The binder covered a mixed surface on a Bacillaceae protein containing an Activator of Hsp90 ATPase homologue 1/2-like C-terminal domain. Helix and loop residues formed a hydrophobic patch rimmed by arginines, and beside it lay a more polar stretch of loops and strands dotted with prolines. All structures and changes in binding described here were computed, not measured.

Target sequence: MEDIIVTATLPAPIEQVWETVSTPEGLSAWFMPNNLKAEPGYEFSLQSPFGPSTCKVLEADPPRFLSFAWDEDGWFLPIALKGADDQTEFTLTHGGWKEPDHIIEKAREKTSVIRARMEQGWMNIVNTRLKKLFV

Starting antibody Fv: VH: QVQLQQPGAELVMPGASVKLSCKASGYDIYYDKMHWVKQRPGEGLEWIGEIYPVFDFINDNQKFKGKATLTVDKSSSTAYMQLSSLTSEDSAVYYCAREVSTSKTMIGIDYWGQGTSVTVSS VL: DIQMTQSPSSLSASLGGKVTITCKASQDISKYLAWYQHKPGKGPRLLIHYASTLEPGIPSRFSGSGSGRDYSFSISNLEPVDIATYYCLQYNSGYTFGAGTKLELK

Co-folded model of the target and the binder:
Amino acid sequence: MEDIIVTATLPAPIEQVWETVSTPEGLSAWFMPNNLKAEPGYEFSLQSPFGPSTCKVLEADPPRFLSFAWDEDGWFLPIALKGADDQTEFTLTHGGWKEPDHIIEKAREKTSVIRARMEQGWMNIVNTRLKKLFV
Amino acid sequence: QVQLQQPGAELVMPGASVKLSCKASGYDIYYDKMHWVKQRPGEGLEWIGEIYPVFDFINDNQKFKGKATLTVDKSSSTAYMQLSSLTSEDSAVYYCAREVSTSKTMIGIDYWGQGTSVTVSS
Amino acid sequence: DIQMTQSPSSLSASLGGKVTITCKASQDISKYLAWYQHKPGKGPRLLIHYASTLEPGIPSRFSGSGSGRDYSFSISNLEPVDIATYYCLQYNSGYTFGAGTKLELK
């Protein structure tokens, strides 16, 4: 299935937004509890809707790009930042979605159902919790 | 202060349904998981299920499928559990409990209501 | 599904003494285990999360340890206020309580 893509304009410089997406403190304030270290190959834990999940940093290019594998069903989650003076364009992508009728084992539910729920969650989290950190 | 307020007692008829409430204050109920737990007289704690409102995720203990229905009303900051087709086996104390989602650590269930005592009259 | 075996089911101990309660998981739970105190007429109280992390405001006479499948909880210098039932909870995959341990003072 297609990637989930959520974009927002944040009224903060890219370095401030980078801190919010690339540290355990910053990420936990809007996303999920974690012990991330933004270094390629670093394995970390994420408290997901499905319980603790194992994750692995794929790429880290400060201050513009962070991506990690999310070991639920072959998922990956890139975060891209593009700065312009006092604003940052934030893009969260959730990819790795299999065919609609595939059963995600840990969720005991179809890919199509879970993707719809995660899309709602990402849209709400980005447009509410994340944006509130910069007002 | 985090608070979870539950009614003290409910008396219900066999075969009826009851909707138990859990009013949250001191945090935004939409962004944290809410759990429900059963305790029959003289027995231990039994996990019923969880709801994670922001993701519209519900995970139920298989034993309670068809018995318990979990919902959240964000506007009133209230979680609900509806119990259907009540029997004497449903007479118990029912707790709501929060699992915080924005801590630096994975705490699990961190705060509990005082419980509602449900009595199914015979 | 993860099963939790909590032992013992009940304890009788003296004031100032020490007790130990164990929980064994049916599989590795990676320290995602919590301990709760439950007194009649009240909601359970979180004492310890992540096997060994003491919650703010909980006395240091409470402690937890363990890894893998095997976990322990101890109370030292027992006080009358410690009369309660204690439960472990695994939260690694789903949520499973131990059967509980009733603590009474002699």

Binder residues carry the prefix H: (heavy chain) or L: (light chain), and target residues have none. Numbering is sequential along each chain. Each mutant was made from, and compared with, the best design so far, called the template.

The first mutant, H:Y31K/H:Y52F, was predicted to diminish binding severely. In the template, H:Y31 of CDR-H1 lay against I125, T128 and R129, and H:Y52 of CDR-H2 rested on P49. The mutant could not be placed reliably on the target, so its contacts were unknown. Trading a ring for a positive charge near R129 may have been unfavorable, but this could not be separated from the loss of the H:Y52 hydroxyl.

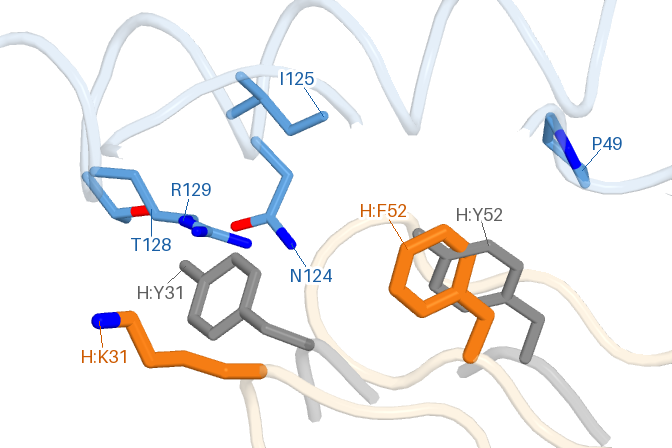
H:Y31K/H:Y52F, with old side chains in gray, new ones in orange, and target residues P49, N124, I125, T128 and R129 in blue. Dashes in these pictures mark polar contacts in a single prediction; the text follows the consensus of the predictions, so the two can differ.

With H:Y52N/L:N92F, predicted affinity decreased. The smaller H:N52 still reached P49, and position L:92 in CDR-L3 only grazed P52 with either side chain. Elsewhere, H:K104 lost its salt bridge to E25, L:Y32 came away from P52, and H:K65 approached the like-charged R108. These shifts may have outweighed new packing between H:D56 and R117.

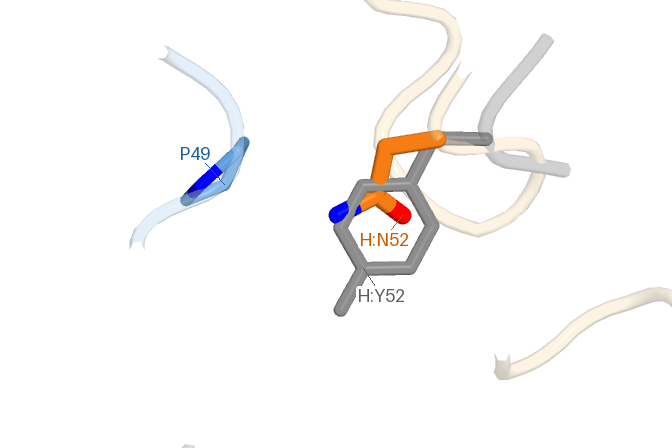
H:Y52N beside target residue P49.

H:Y30F left predicted affinity essentially unchanged. This CDR-H1 ring stayed against N124 but gave up its hydrogen bond to it, while H:D56 gained packing and a salt bridge with R117. The hydroxyl appeared either dispensable or compensated for. The starting design remained the template.

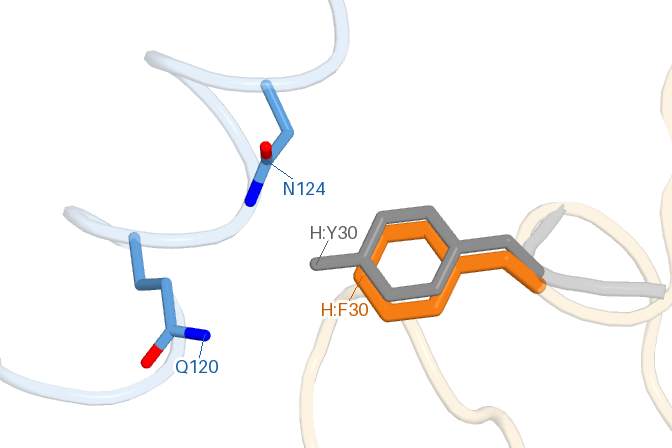
H:Y30F with target residues Q120 and N124.

The modelled interface deteriorated sharply with H:F55Y/L:Y32W. H:F55 of CDR-H2 had occupied the hydrophobic patch formed by M32, P49, M118, G121, W122 and I125, and L:Y32 of CDR-L1 had leaned on P52. No dependable binding arrangement emerged for the mutant. Burying a hydroxyl among nonpolar groups is often costly, although the bulkier light-chain ring could also have been responsible.

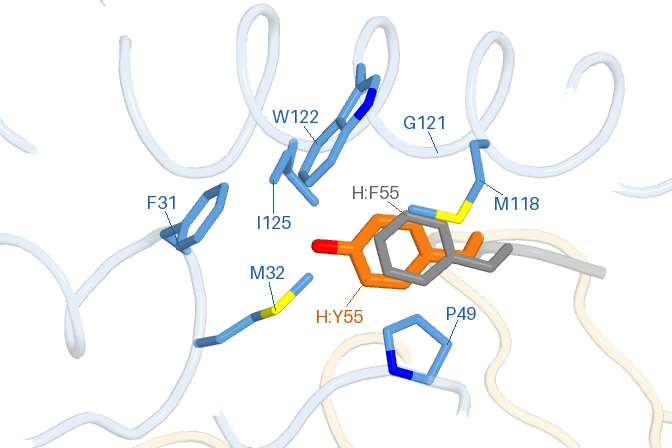
H:F55Y among target residues F31, M32, P49, M118, G121, W122 and I125.

H:F57W/H:T102N was expected to reduce affinity greatly. In CDR-H2, H:W57 kept the phenylalanine's contacts with P49 and F50, reached A107 and I114, and formed a hydrogen bond to the P49 backbone. Position H:102 in CDR-H3 stayed at the fringe, near S28, P33 and R129. Although the salt bridge from H:K104 to E25 disappeared, the contacts did not explain so large a setback.

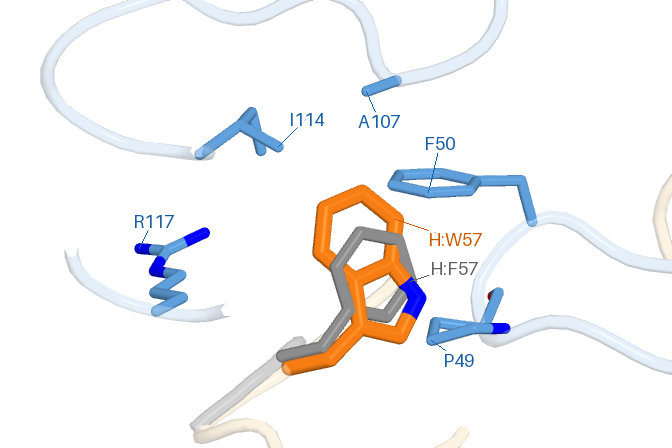
H:F57W with target residues P49, F50, A107, I114 and R117.

H:K104S, in CDR-H3, was predicted to boost binding. The lysine had lain against E25 and formed a salt bridge with it, whereas the serine touched both P24 and E25 without a charge pair. At N124, H:Y31 gained a hydrogen bond and H:V54 gained packing. Exposed salt bridges often repay little of the cost of ordering and partly desolvating a long side chain, which may be why a compact residue suited this spot. This mutant became the template.

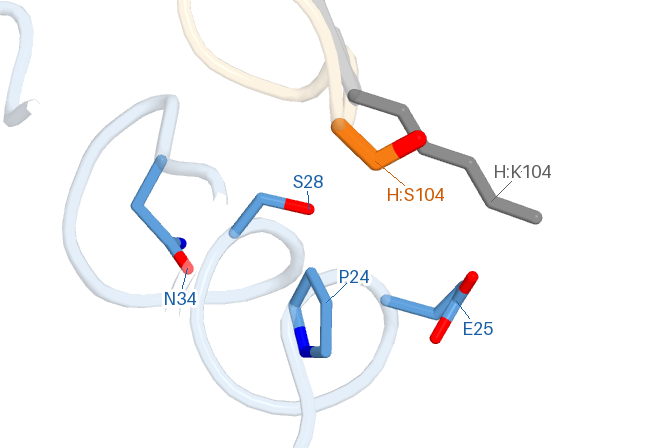
H:K104S near target residues P24, E25, S28 and N34.

For H:S101I/L:N92M, predicted affinity decreased steeply. H:S101 of CDR-H3 had formed a hydrogen bond to R129, which the isoleucine replaced with nonpolar contact at P33. Position L:92 again scarcely reached P52. Hydrogen bonds from H:Y31 to N124 and from H:K33 to the S48 backbone were lost, as was the contact of H:S104 with E25, while new bonds joined H:Y30 to N124 and H:Y31 to T128. Depriving R129 of its partner was a plausible cause, though neither change was tested alone.

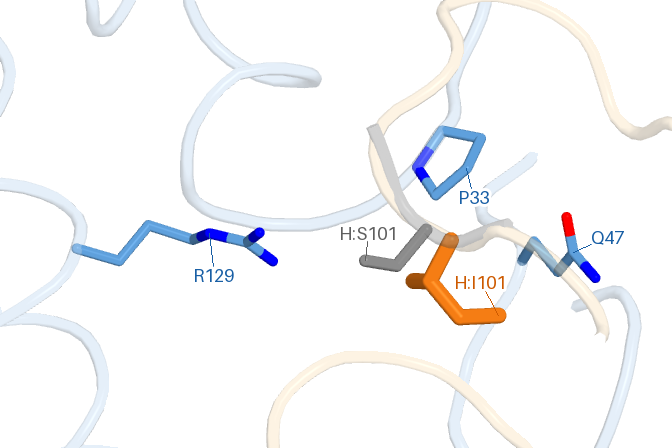
H:S101I with target residues P33, Q47 and R129.

With H:F55W/H:M106F, the modelled interface improved. H:W55 met the same six residues of the hydrophobic patch as the phenylalanine had, perhaps filling the space more fully. In CDR-H3, H:M106 had stretched across P33, S45, L46, Q47 and P52; H:F106 gave up L46 and P52 and picked up N34 and N35. H:D56 gained packing and a salt bridge with R117, while the hydrogen bonds from H:K33 to the S48 backbone and from H:E99 to Q47 were lost. Broader aromatic packing may have outweighed those losses, but the credit belonged to the pair. Both changes joined H:K104S in the template.

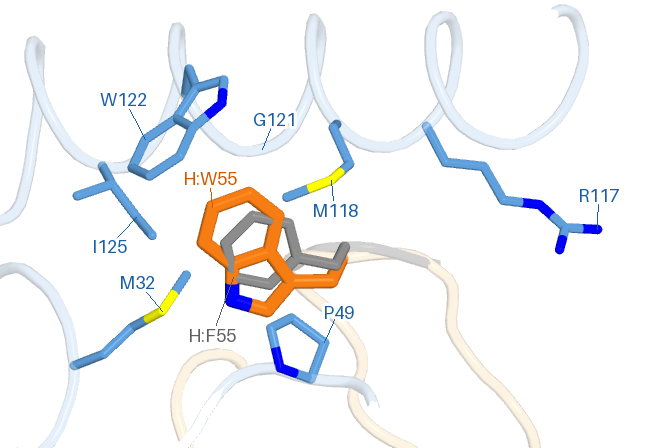
H:F55W among target residues M32, P49, R117, M118, G121, W122 and I125.

The single change H:W55L was expected to reduce affinity drastically. The tryptophan had spanned the patch from M32 and P49 to W122 and I125, and with leucine the complex could no longer be modelled with confidence. Hydrophobicity alone therefore seemed insufficient, and the site probably needed the area of a large, flat ring.

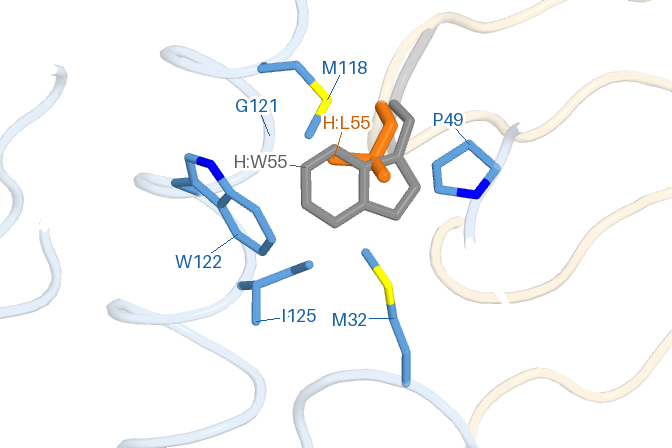
H:W55L with target residues M32, P49, M118, G121, W122 and I125.

H:K33Y, in CDR-H1, brought a large decrease in predicted affinity. The template's lysine touched P49, and the mutant yielded no trustworthy placement to compare with it. Since H:Y52, H:W55 and H:F57 already surrounded that proline, another ring may have crowded the site, or the lost charge may have mattered.

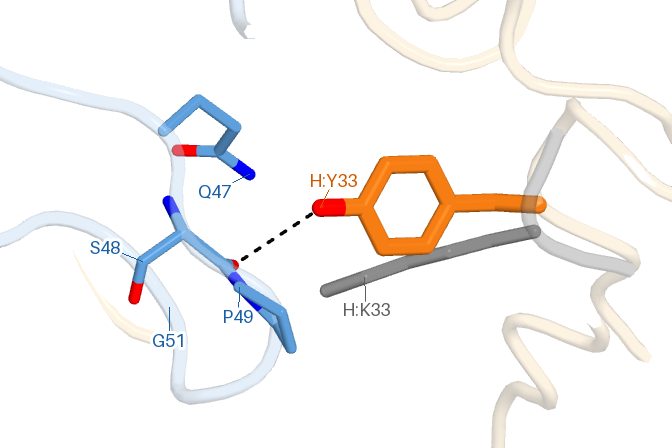
H:K33Y beside target residues Q47, S48, P49 and G51.

On introducing H:F106V, the modelled interface deteriorated markedly. Valine retained P33 and Q47 but lost N34, N35 and S45, and the return of the hydrogen bond from H:E99 to Q47 did not make up the difference. The short, branched side chain apparently covered too little of this surface.

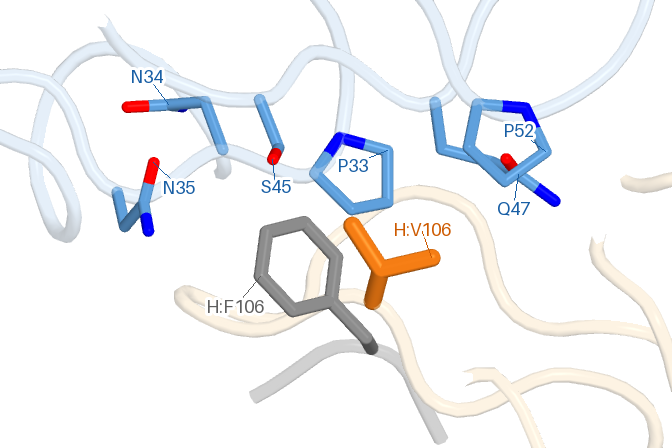
H:F106V with target residues P33, N34, N35, S45, Q47 and P52.

At the same position, H:F106Y was predicted to diminish binding substantially. Of the phenylalanine's partners, only Q47 remained. Polar neighbors might have seemed welcoming to a hydroxyl, but it formed no hydrogen bond with the target and may instead have pushed the ring off P33 and the adjoining asparagines.

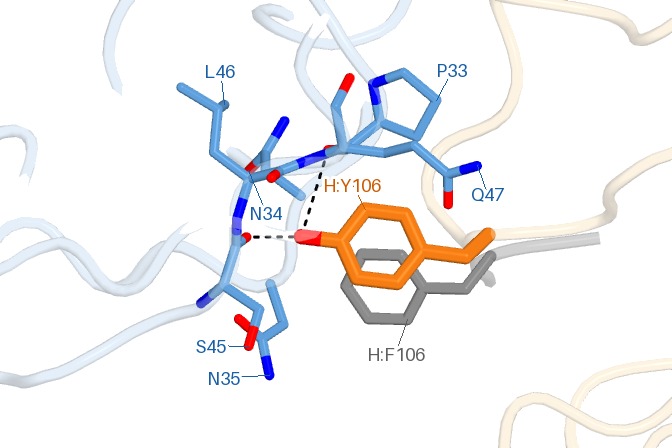
H:F106Y near target residues P33, N34, N35, S45, L46 and Q47.

Predicted affinity held about steady with H:Y31F. The ring stayed on T128 and R129 and exchanged its packing and hydrogen bond at N124 for contact with I125. H:V54 also left N124, while H:Y30 took over hydrogen bonding to it, which may have cushioned the loss of the hydroxyl. The template kept H:Y31.

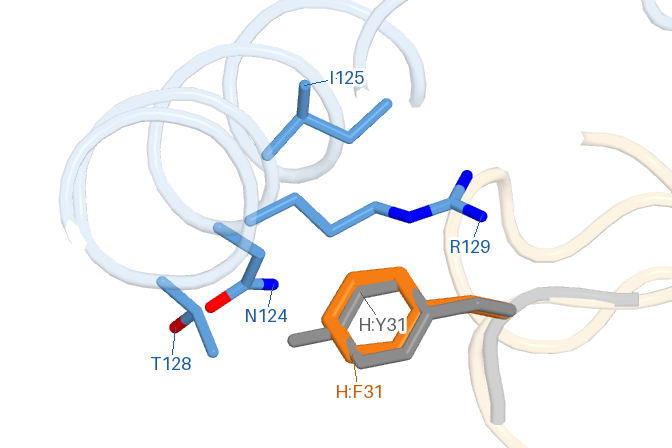
H:Y31F against target residues N124, I125, T128 and R129.

H:S103N/H:F106I was expected to reduce affinity by a wide margin. H:S103 of CDR-H3 had only skimmed S28, P33 and N34, whereas the asparagine touched P24 and formed a hydrogen bond to S28. H:I106 met Q47 and P52 but abandoned P33, N34, N35 and S45. H:E99 regained its bond to Q47 and H:S101 reached P33, while H:Y31 and H:V54 withdrew from N124. The resemblance to the valine mutant suggested that losing the ring was costly, although the effect of H:S103N was not isolated.

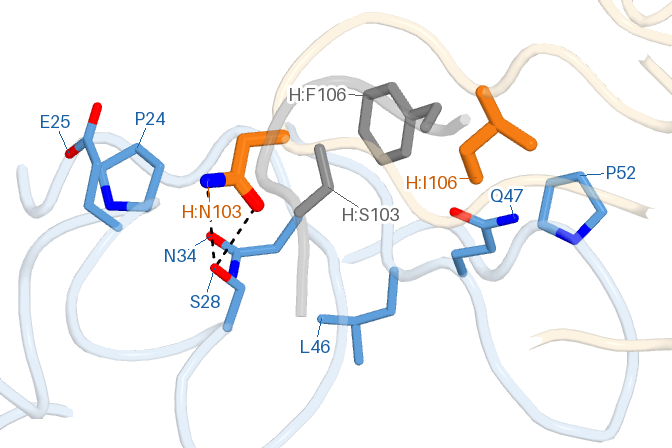
H:S103N/H:F106I with target residues P24, E25, S28, N34, L46, Q47 and P52.

The best design overall was H:F55W/H:K104S/H:M106F, with a predicted affinity far above that of the starting Fv.

Final sequence: VH: QVQLQQPGAELVMPGASVKLSCKASGYDIYYDKMHWVKQRPGEGLEWIGEIYPVWDFINDNQKFKGKATLTVDKSSSTAYMQLSSLTSEDSAVYYCAREVSTSSTFIGIDYWGQGTSVTVSS VL: DIQMTQSPSSLSASLGGKVTITCKASQDISKYLAWYQHKPGKGPRLLIHYASTLEPGIPSRFSGSGSGRDYSFSISNLEPVDIATYYCLQYNSGYTFGAGTKLELK

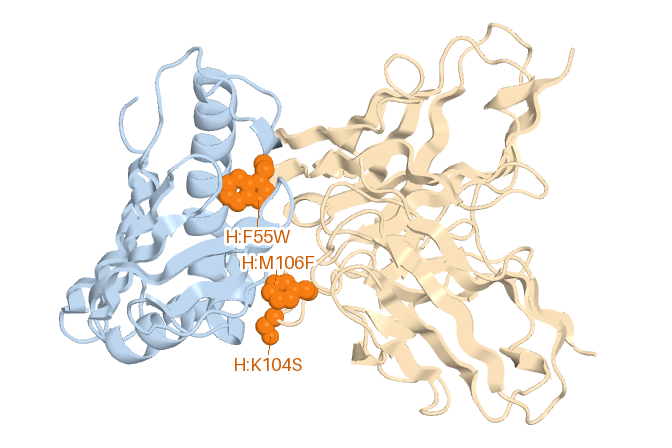
The final complex, with the target in pale blue, the binder in pale orange, and the side chains of H:F55W/H:K104S/H:M106F as orange spheres.

The predictions favored a binder with two aromatic anchors: tryptophan at H:55, on the hydrophobic patch around M32, M118, W122 and I125, and phenylalanine at H:106, across P33, N34, N35, S45 and Q47. In the preferred model, H:K33, H:Y52 and H:F57 gathered around P49, while H:D56, H:N59 and H:S101 supplied polar partners for R117, R108 and R129, respectively. A small serine was favored over lysine at H:104, and either tyrosine or phenylalanine served at H:30 or H:31 when changed singly. The light chain made little contact beyond L:Y32 on P52.

The predictions argued against leucine at H:55, valine or tyrosine at H:106, and tyrosine at H:33. Lysine at H:31, asparagine at H:52, tyrosine at H:55, tryptophan at H:57 and isoleucine at H:101 or H:106 were also suspect, though each was seen only alongside another change. On this surface, modelled binding appeared to depend more on well-fitting rings than on additional hydrogen bonds or salt bridges.